Designing a nanobody against a Veillonella Pleckstrin homology domain protein

The target is a bacterial Pleckstrin homology domain-containing protein from Veillonella: MLNYVESGTKKELYSHVLFDEAICFEFNAPRDVLVVTDKKIIAIDVQGLTGKKKEVLVIPFSKITAFSTETAGTFDFDLEVKIWASGIGLVEFTFLKGVKNFTELTKHLAKHIV

The starting nanobody, numbered sequentially along its chain: QVQLVESGGGLVQAGGSLRLSCAASGIISRAYEAAWYRQDPGKQRALVARIGVLGSTEYDDSVKGRFTISRDNAKNTVHLQMNSLKPEDTAVYYCNAGIFMQPPDYWGQGTQVTVSS

Co-folded model of the target and the binder:
Amino acid sequence: MLNYVESGTKKELYSHVLFDEAICFEFNAPRDVLVVTDKKIIAIDVQGLTGKKKEVLVIPFSKITAFSTETAGTFDFDLEVKIWASGIGLVEFTFLKGVKNFTELTKHLAKHIV
Amino acid sequence: QVQLVESGGGLVQAGGSLRLSCAASGIISRAYEAAWYRQDPGKQRALVARIGVLGSTEYDDSVKGRFTISRDNAKNTVHLQMNSLKPEDTAVYYCNAGIFMQPPDYWGQGTQVTVSS
């Protein structure tokens, strides 16, 4: 489950795909990193028995065909963002209940996915 | 529910070929990575080949140049083309899939590959 962290917390995992852009949000789970910039989504899924294999998925906002968020008022255990991107299919992000900045993330996605 | 079902295993002579298939039901156009693992008796499963969400591949050194992993997203199937088979390739082979950034991996039941000299 993703939780809010200070931007740049795991920057060593994604600095190689940052170019002329601001880091707006970072969320981490034990083996996952989600970074949202002013241009794109960077999602990192750390896999394998040793945790040494990772896949870095970069989704420019311009390649997102649709997104959805759960903004339920009270309380669900989990919050979810779904992204549909050309050539990739559905990508799902699951957040801890009450995660910090979920509403601001939703606003950011709505602003940039046009 | 995601289910993985392997097929294509069997007995083959050394130098021969087999094509393993993994039918993935319930993935429903979701981004996923997939892999083939092998298991020898009394040992843990070991990675043979992996294919990522965007199609990048990784192979165990012992199979590079002989095995090819591929995926047909339209049919939700994953394949392992096994060429130039050797007796040491004899094992139970398992299909594995993980939906991108979602915790549980899924496993098939396994298919036996036996390579005779």
């Amino acid at each position: 489950m993703l939780n809010y962290v200070e931007s740049g917390t795991k920057k060593e995992l994604y600095s190689h795909v940052l170019f002329d852009e601001a880091i707006c949000f970072e969320f981490n789970a034990p083996r996952d990193v989600l970074v949202v910039t002013d241009k794109k989504i960077i999602a990192i899924d750390v896999q394998g028995l040793t945790g040494k294999k990772k896949e870095v998925l970069v989704i420019p906002f311009s390649k997102i065909t649709a997104f959805s968020t759960e903004t339920a008022g009270t309380f669900d255990f989990d919050l979810e963002v779904k992204i549909w991107a050309s050539g990739i299919g559905l990508v799902e992000f699951t957040f801890l209940k009450g995660v910090k900045n979920f509403t601001e993330l939703t606003k950011h996605l709505a602003k940039h996915i046009v | 529910q995601v289910q993985l079902v392997e097929s294509g295993g069997g007995l083959v002579q050394a130098g021969g070929s087999l094509r393993l298939s993994c039918a993935a039901s319930g993935i429903i156009s979701r981004a996923y990575e997939a892999a083939w693992y092998r298991q020898d008796p009394g040992k843990q499963r070991a990675l043979v080949a992996r294919i990522g969400v965007l199609g990048s591949t990784e192979y165990d050194d012992s199979v590079k140049g002989r095995f090819t992993i591929s995926r047909d997203n339209a049919k939700n199937t994953v394949h392992l083309q096994m060429n130039s088979l050797k007796p040491e390739d004899t094992a139970v082979y398992y299909c594995n899939a993980g939906i991108f950034m979602q915790p549980p991996d899924y496993w098939g039941q396994g298919t036996q590959v036996t390579v005779s000299s």

All structures and binding effects here are computed rather than measured, and they could be mistaken.

Round 1. Problem: Does the nanobody gain or lose affinity with R30M and M101R? Solution: It is predicted to lose a great deal, and no reliable pose emerges. In CDR1, R30 lies against target L90 and forms a salt bridge with E92. In CDR3, M101 nestles among target L2, D32, A43, D45 and F93. Losing the bridge or forcing a charge into that partly greasy pocket could each hurt. The starting design remains the incumbent, the best so far.

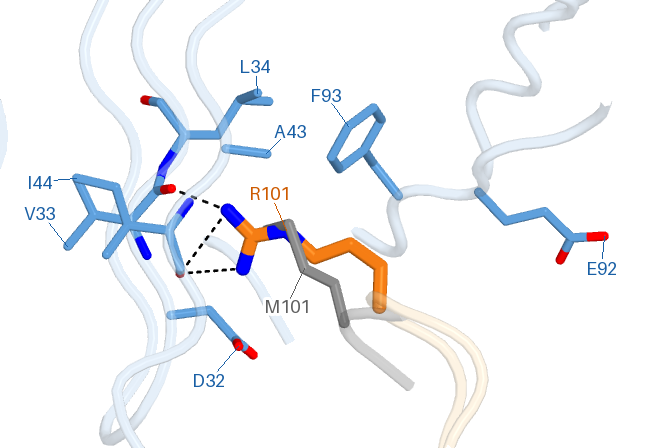
M101R near target D32, A43 and F93, with the old side chain gray, the new one orange and target residues blue. Each close-up shows one of several predicted models, with close polar atoms joined by dashes; the text goes by what most predictions agree on, which may be fewer bonds.

Round 2. Problem: Does S29G in CDR1 sacrifice binding strength? Solution: No, predicted strength improves. Both residues make a backbone-to-backbone hydrogen bond with target L90, so the contacts don't explain the gain. Glycine may let the loop adopt that geometry with less strain. S29G joins the incumbent.

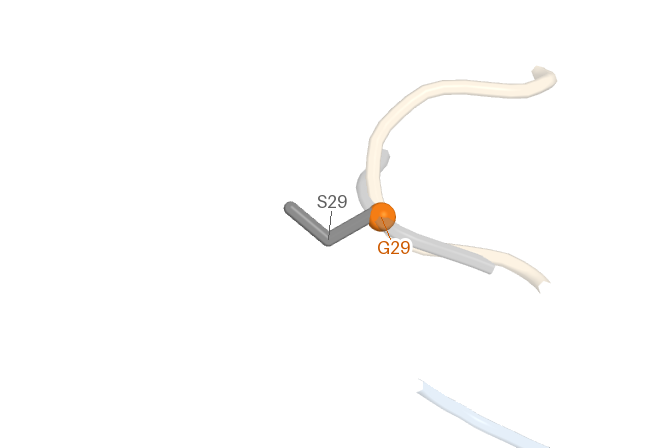
S29G, with no target residue near enough to draw.

Round 3. Problem: Does G55D in CDR2 improve, impair or maintain binding? Solution: It likely maintains binding, according to the model. Neither residue touches the target consistently, so the new charge has no steady partner. The incumbent keeps G55.

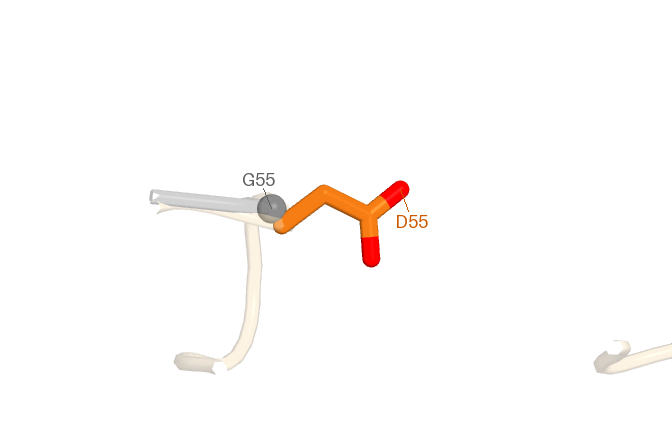
G55D, with no target residue in drawing range.

Round 4. Problem: Does A31M in CDR1 make the nanobody bind better? Solution: No, it is predicted to bind far worse. A31 also pairs its backbone with that of target L90, while the mutant has no dependable pose. Such close pairing may leave little room for a long side chain. A31 stays.

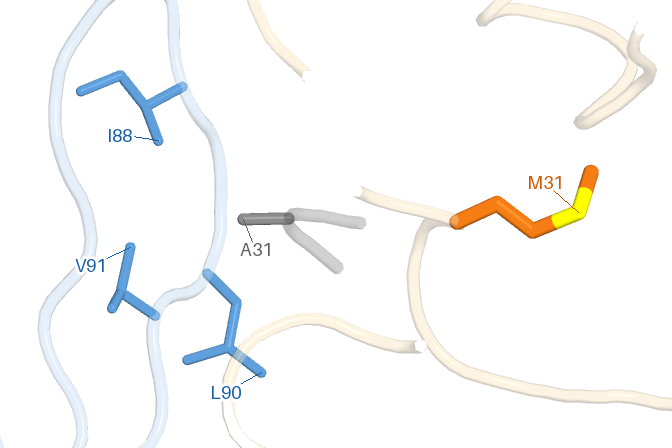
A31M laid onto the earlier design's pose, beside target I88, L90 and V91.

Round 5. Problem: What does D105S in CDR3 do to affinity? Solution: It leaves computed affinity about unchanged. Neither aspartate nor serine makes a lasting target contact, which suggests this charge matters little. The incumbent stands.

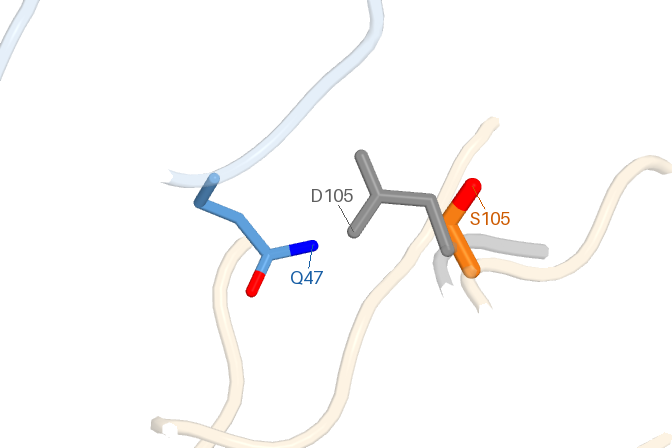
D105S near target Q47.

Round 6. Problem: Is A31V a gain-of-affinity mutation? Solution: No, it sharply reduces predicted affinity. Where alanine hydrogen-bonds to the backbone of target L90, valine leaves the pose uncertain. Both a flexible side chain and a compact, branched one are costly here, so space is probably very tight. Alanine is retained.

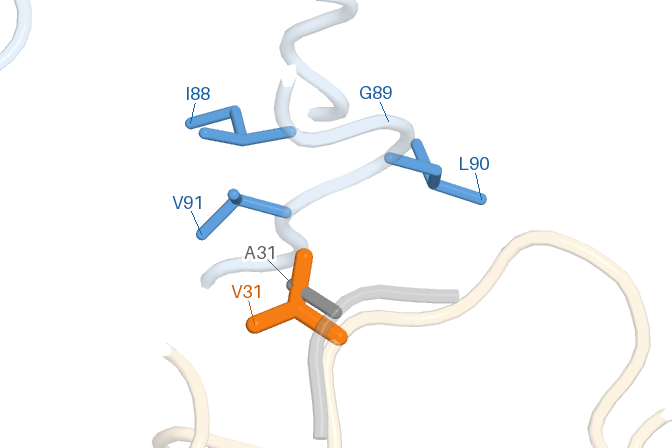
A31V beside target I88, G89, L90 and V91.

Round 7. Problem: Do G29K and Q102D together gain or lose affinity? Solution: They lose heavily in the prediction, with no convincing pose. In the incumbent, CDR3's Q102 rests on target E92 and hydrogen-bonds to its backbone and to T94. Aspartate might repel E92, and lysine might disturb G29's backbone bond with target L90, but the effects can't be separated. Both are dropped.

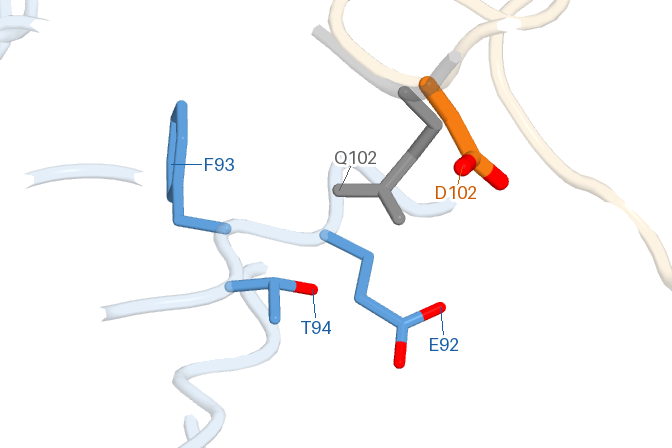
Q102D beside target E92, F93 and T94.

Round 8. Problem: Does G29R cost binding strength? Solution: Yes, modelled strength falls. The backbone bond with target L90 survives, but arginine adds no contact, and binder E58 stops leaning on target K53. A large side chain may shift how the nanobody sits. G29 stays.

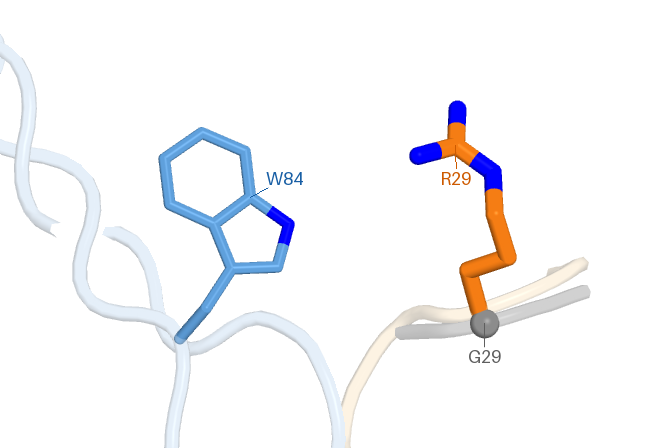
G29R near target W84.

Round 9. Problem: Would G29A improve, impair or maintain binding? Solution: It is expected to impair binding. The bond to target L90 is intact, so the contacts offer no explanation. With serine, arginine and alanine all trailing glycine, the likeliest reading is that this position needs glycine's backbone freedom. The incumbent holds.

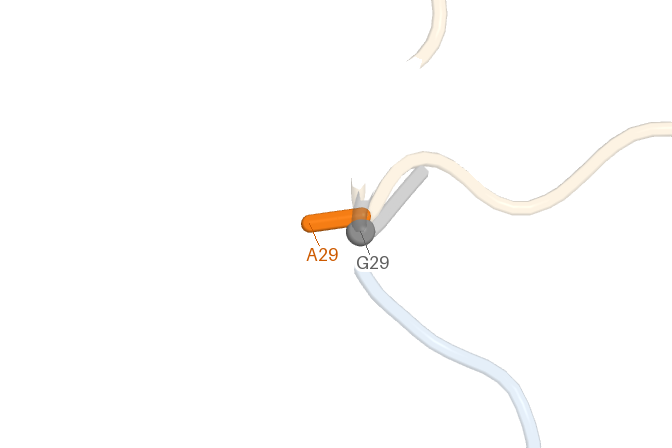
G29A, with no target residue close enough to show.

Round 10. Problem: Does E33Y in CDR1 make the nanobody bind better? Solution: Yes, predicted binding goes up. E33 touches and hydrogen-bonds to target Q47, but sits near two like charges, target D45 and E55. Tyrosine gives up the hydrogen bond and still lies against Q47. Relief of repulsion probably outweighs both that loss and the lapsed packing of binder E58 on target K53. E33Y is carried forward.

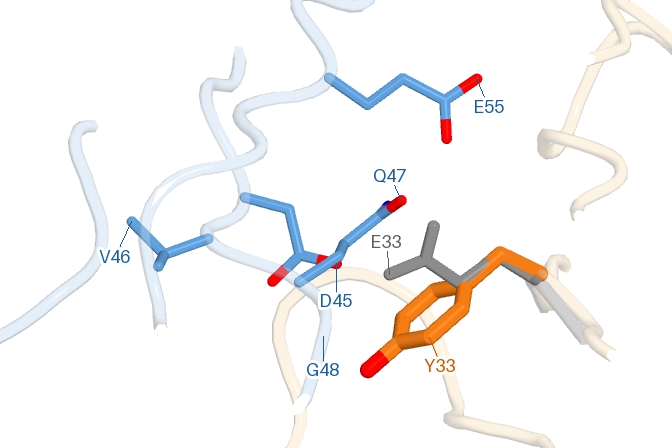
E33Y among target D45, Q47 and E55.

Round 11. Problem: What does R30Y do to affinity? Solution: It leaves predicted affinity about where it is. The salt bridge with target E92 gives way to ring packing on target L90, and binder A31 picks up target I88. This looks like an even trade of charge pairing for hydrophobic contact. The incumbent keeps R30.

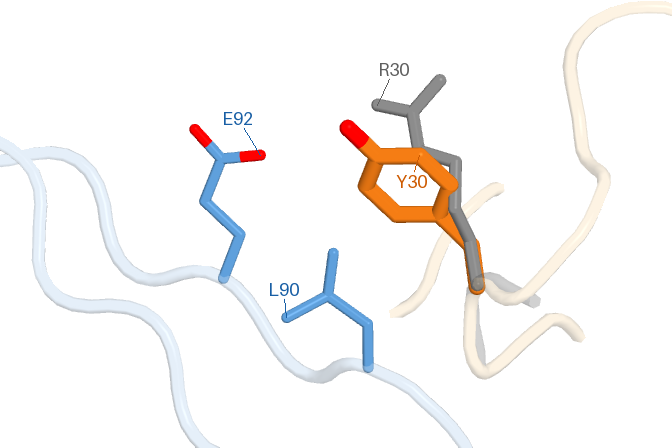
R30Y beside target L90 and E92.

Round 12. Problem: Is V53A in CDR2 a gain-of-affinity mutation? Solution: No, it reduces computed affinity. Alanine keeps the backbone hydrogen bond to target E55 but loses valine's packing against it. Binder L54 gains its own backbone bond to E55, which apparently can't make up for the missing bulk. V53 stays.

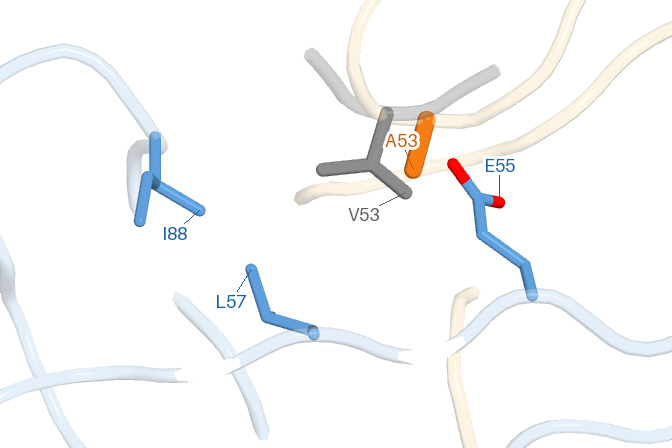
V53A near target E55, L57 and I88.

Round 13. Problem: Does the variant with Y33F and F100W lose or gain affinity? Solution: It loses affinity in the model. F33 still touches target Q47. In CDR3, F100 covers target A43, D45, E55, L57 and V91, whereas tryptophan adds a hydrogen bond to E55 and lets go of V91. The larger ring may fit less well, though the missing hydroxyl at position 33 could also matter. Neither is kept.

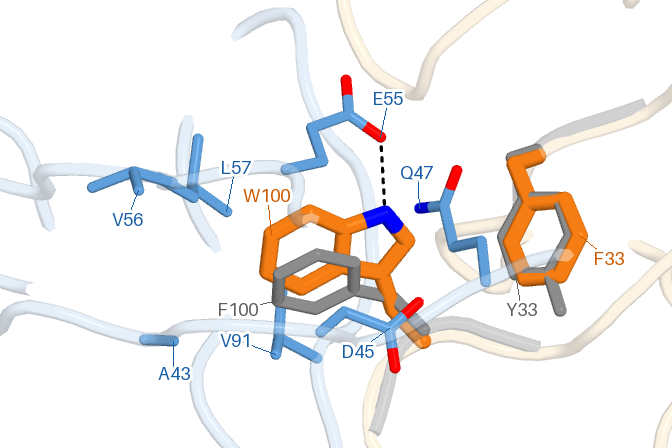
Y33F and F100W with target A43, D45, Q47, E55, L57 and V91.

Round 14. Problem: Does F100L sacrifice binding strength? Solution: Yes, predicted strength drops. Leucine holds target D45 and V91 but no longer reaches A43, E55 or L57, and a new contact between binder M101 and target L34 doesn't compensate. Phenylalanine seems better shaped to span this patch, and it stays.

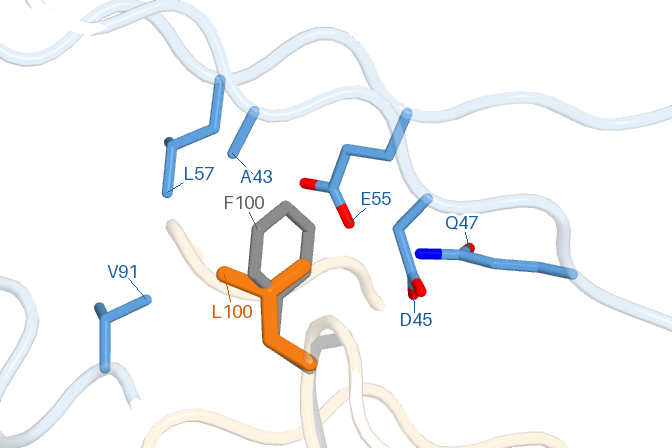
F100L facing target A43, D45, E55, L57 and V91.

Round 15. Problem: Do I28E and G52P improve, impair or maintain binding? Solution: They likely improve it, by the prediction. Position 28 in CDR1 has no regular target contact either way. In CDR2, G52 only grazes target E55, while proline settles against it. Binder L54 gains a backbone bond to E55, and binder R30 gains packing on target L90. Proline may fill a gap and steady the loop, but neither mutation is tested alone. Both enter the incumbent.

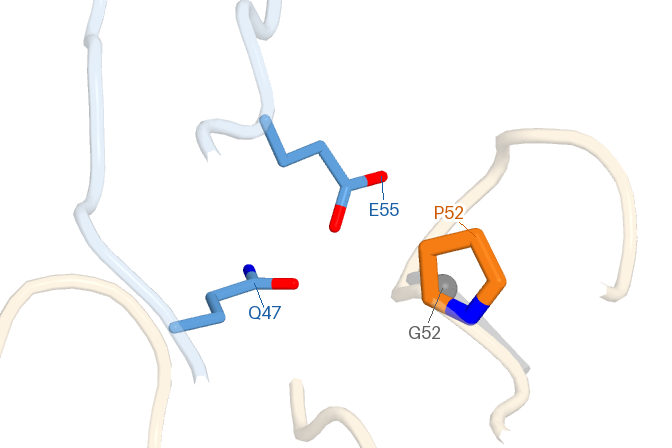
G52P beside target Q47 and E55.

Round 16. Problem: Do G55D and G98K make the nanobody bind better? Solution: No, modelled binding stays about the same. Neither glycine has a steady contact. K98, in CDR3, forms a salt bridge with target D45. D55 now touches target E55 and makes a backbone hydrogen bond to it, but brings like charges together, and binder P52 loses its hold on E55. The gains and costs may cancel. The incumbent is unchanged.

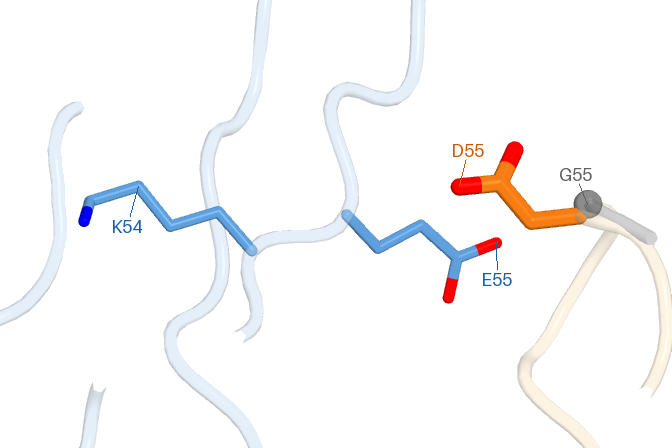
G55D near target K54 and E55.

Round 17. Problem: What does Q102K do to affinity? Solution: It leaves expected affinity essentially unchanged. Lysine still rests on target E92, but swaps glutamine's hydrogen bonds to the E92 backbone and T94 for a salt bridge with target E80. The two arrangements appear similarly useful, and Q102 stays.

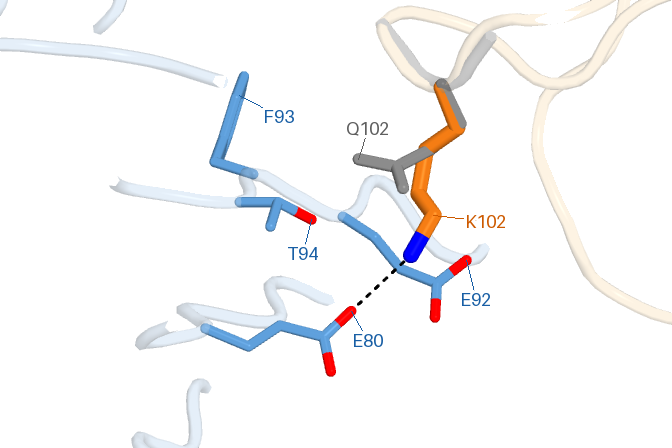
Q102K among target E80, E92, F93 and T94.

The best design carries I28E, S29G, E33Y and G52P. It has a confidently modelled interface and is predicted to bind far better than the starting nanobody: QVQLVESGGGLVQAGGSLRLSCAASGIEGRAYYAAWYRQDPGKQRALVARIPVLGSTEYDDSVKGRFTISRDNAKNTVHLQMNSLKPEDTAVYYCNAGIFMQPPDYWGQGTQVTVSS

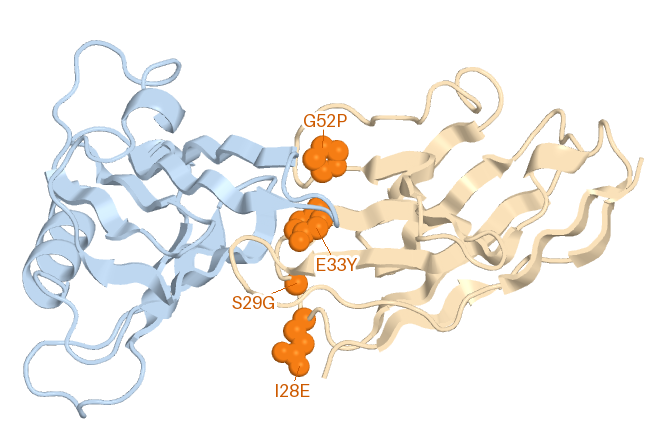
The final complex, with the target pale blue, the binder pale orange and side chains that differ from the start as orange spheres.

So what does this target want from a binder? The predictions favor a CDR1 that pairs backbone to backbone with target L90, using glycine at 29 and alanine at 31. Between them, position 30 can be arginine, reaching target E92, or tyrosine, lying on L90. At 33 they favor tyrosine against target Q47 over a glutamate near acidic D45 and E55.

In CDR2, the favored design gathers P52, V53 and L54 around target E55, with L54 also covering target L57 and I88, and R50 and E58 engaging target K53. In CDR3, it spreads phenylalanine at 100 across target A43, L57 and V91, tucks M101 in by target L2 and F93, and takes glutamine or lysine at 102. Framework residues Y37 and W107 rest on target L49, though neither is varied here.

The predictions argue against replacing G29, enlarging A31, or trimming V53 or F100. M101R, Q102D and F100W deserve caution, although each loses only alongside another mutation. New salt bridges bring no net predicted gain in these rounds, as each comes with contacts lost.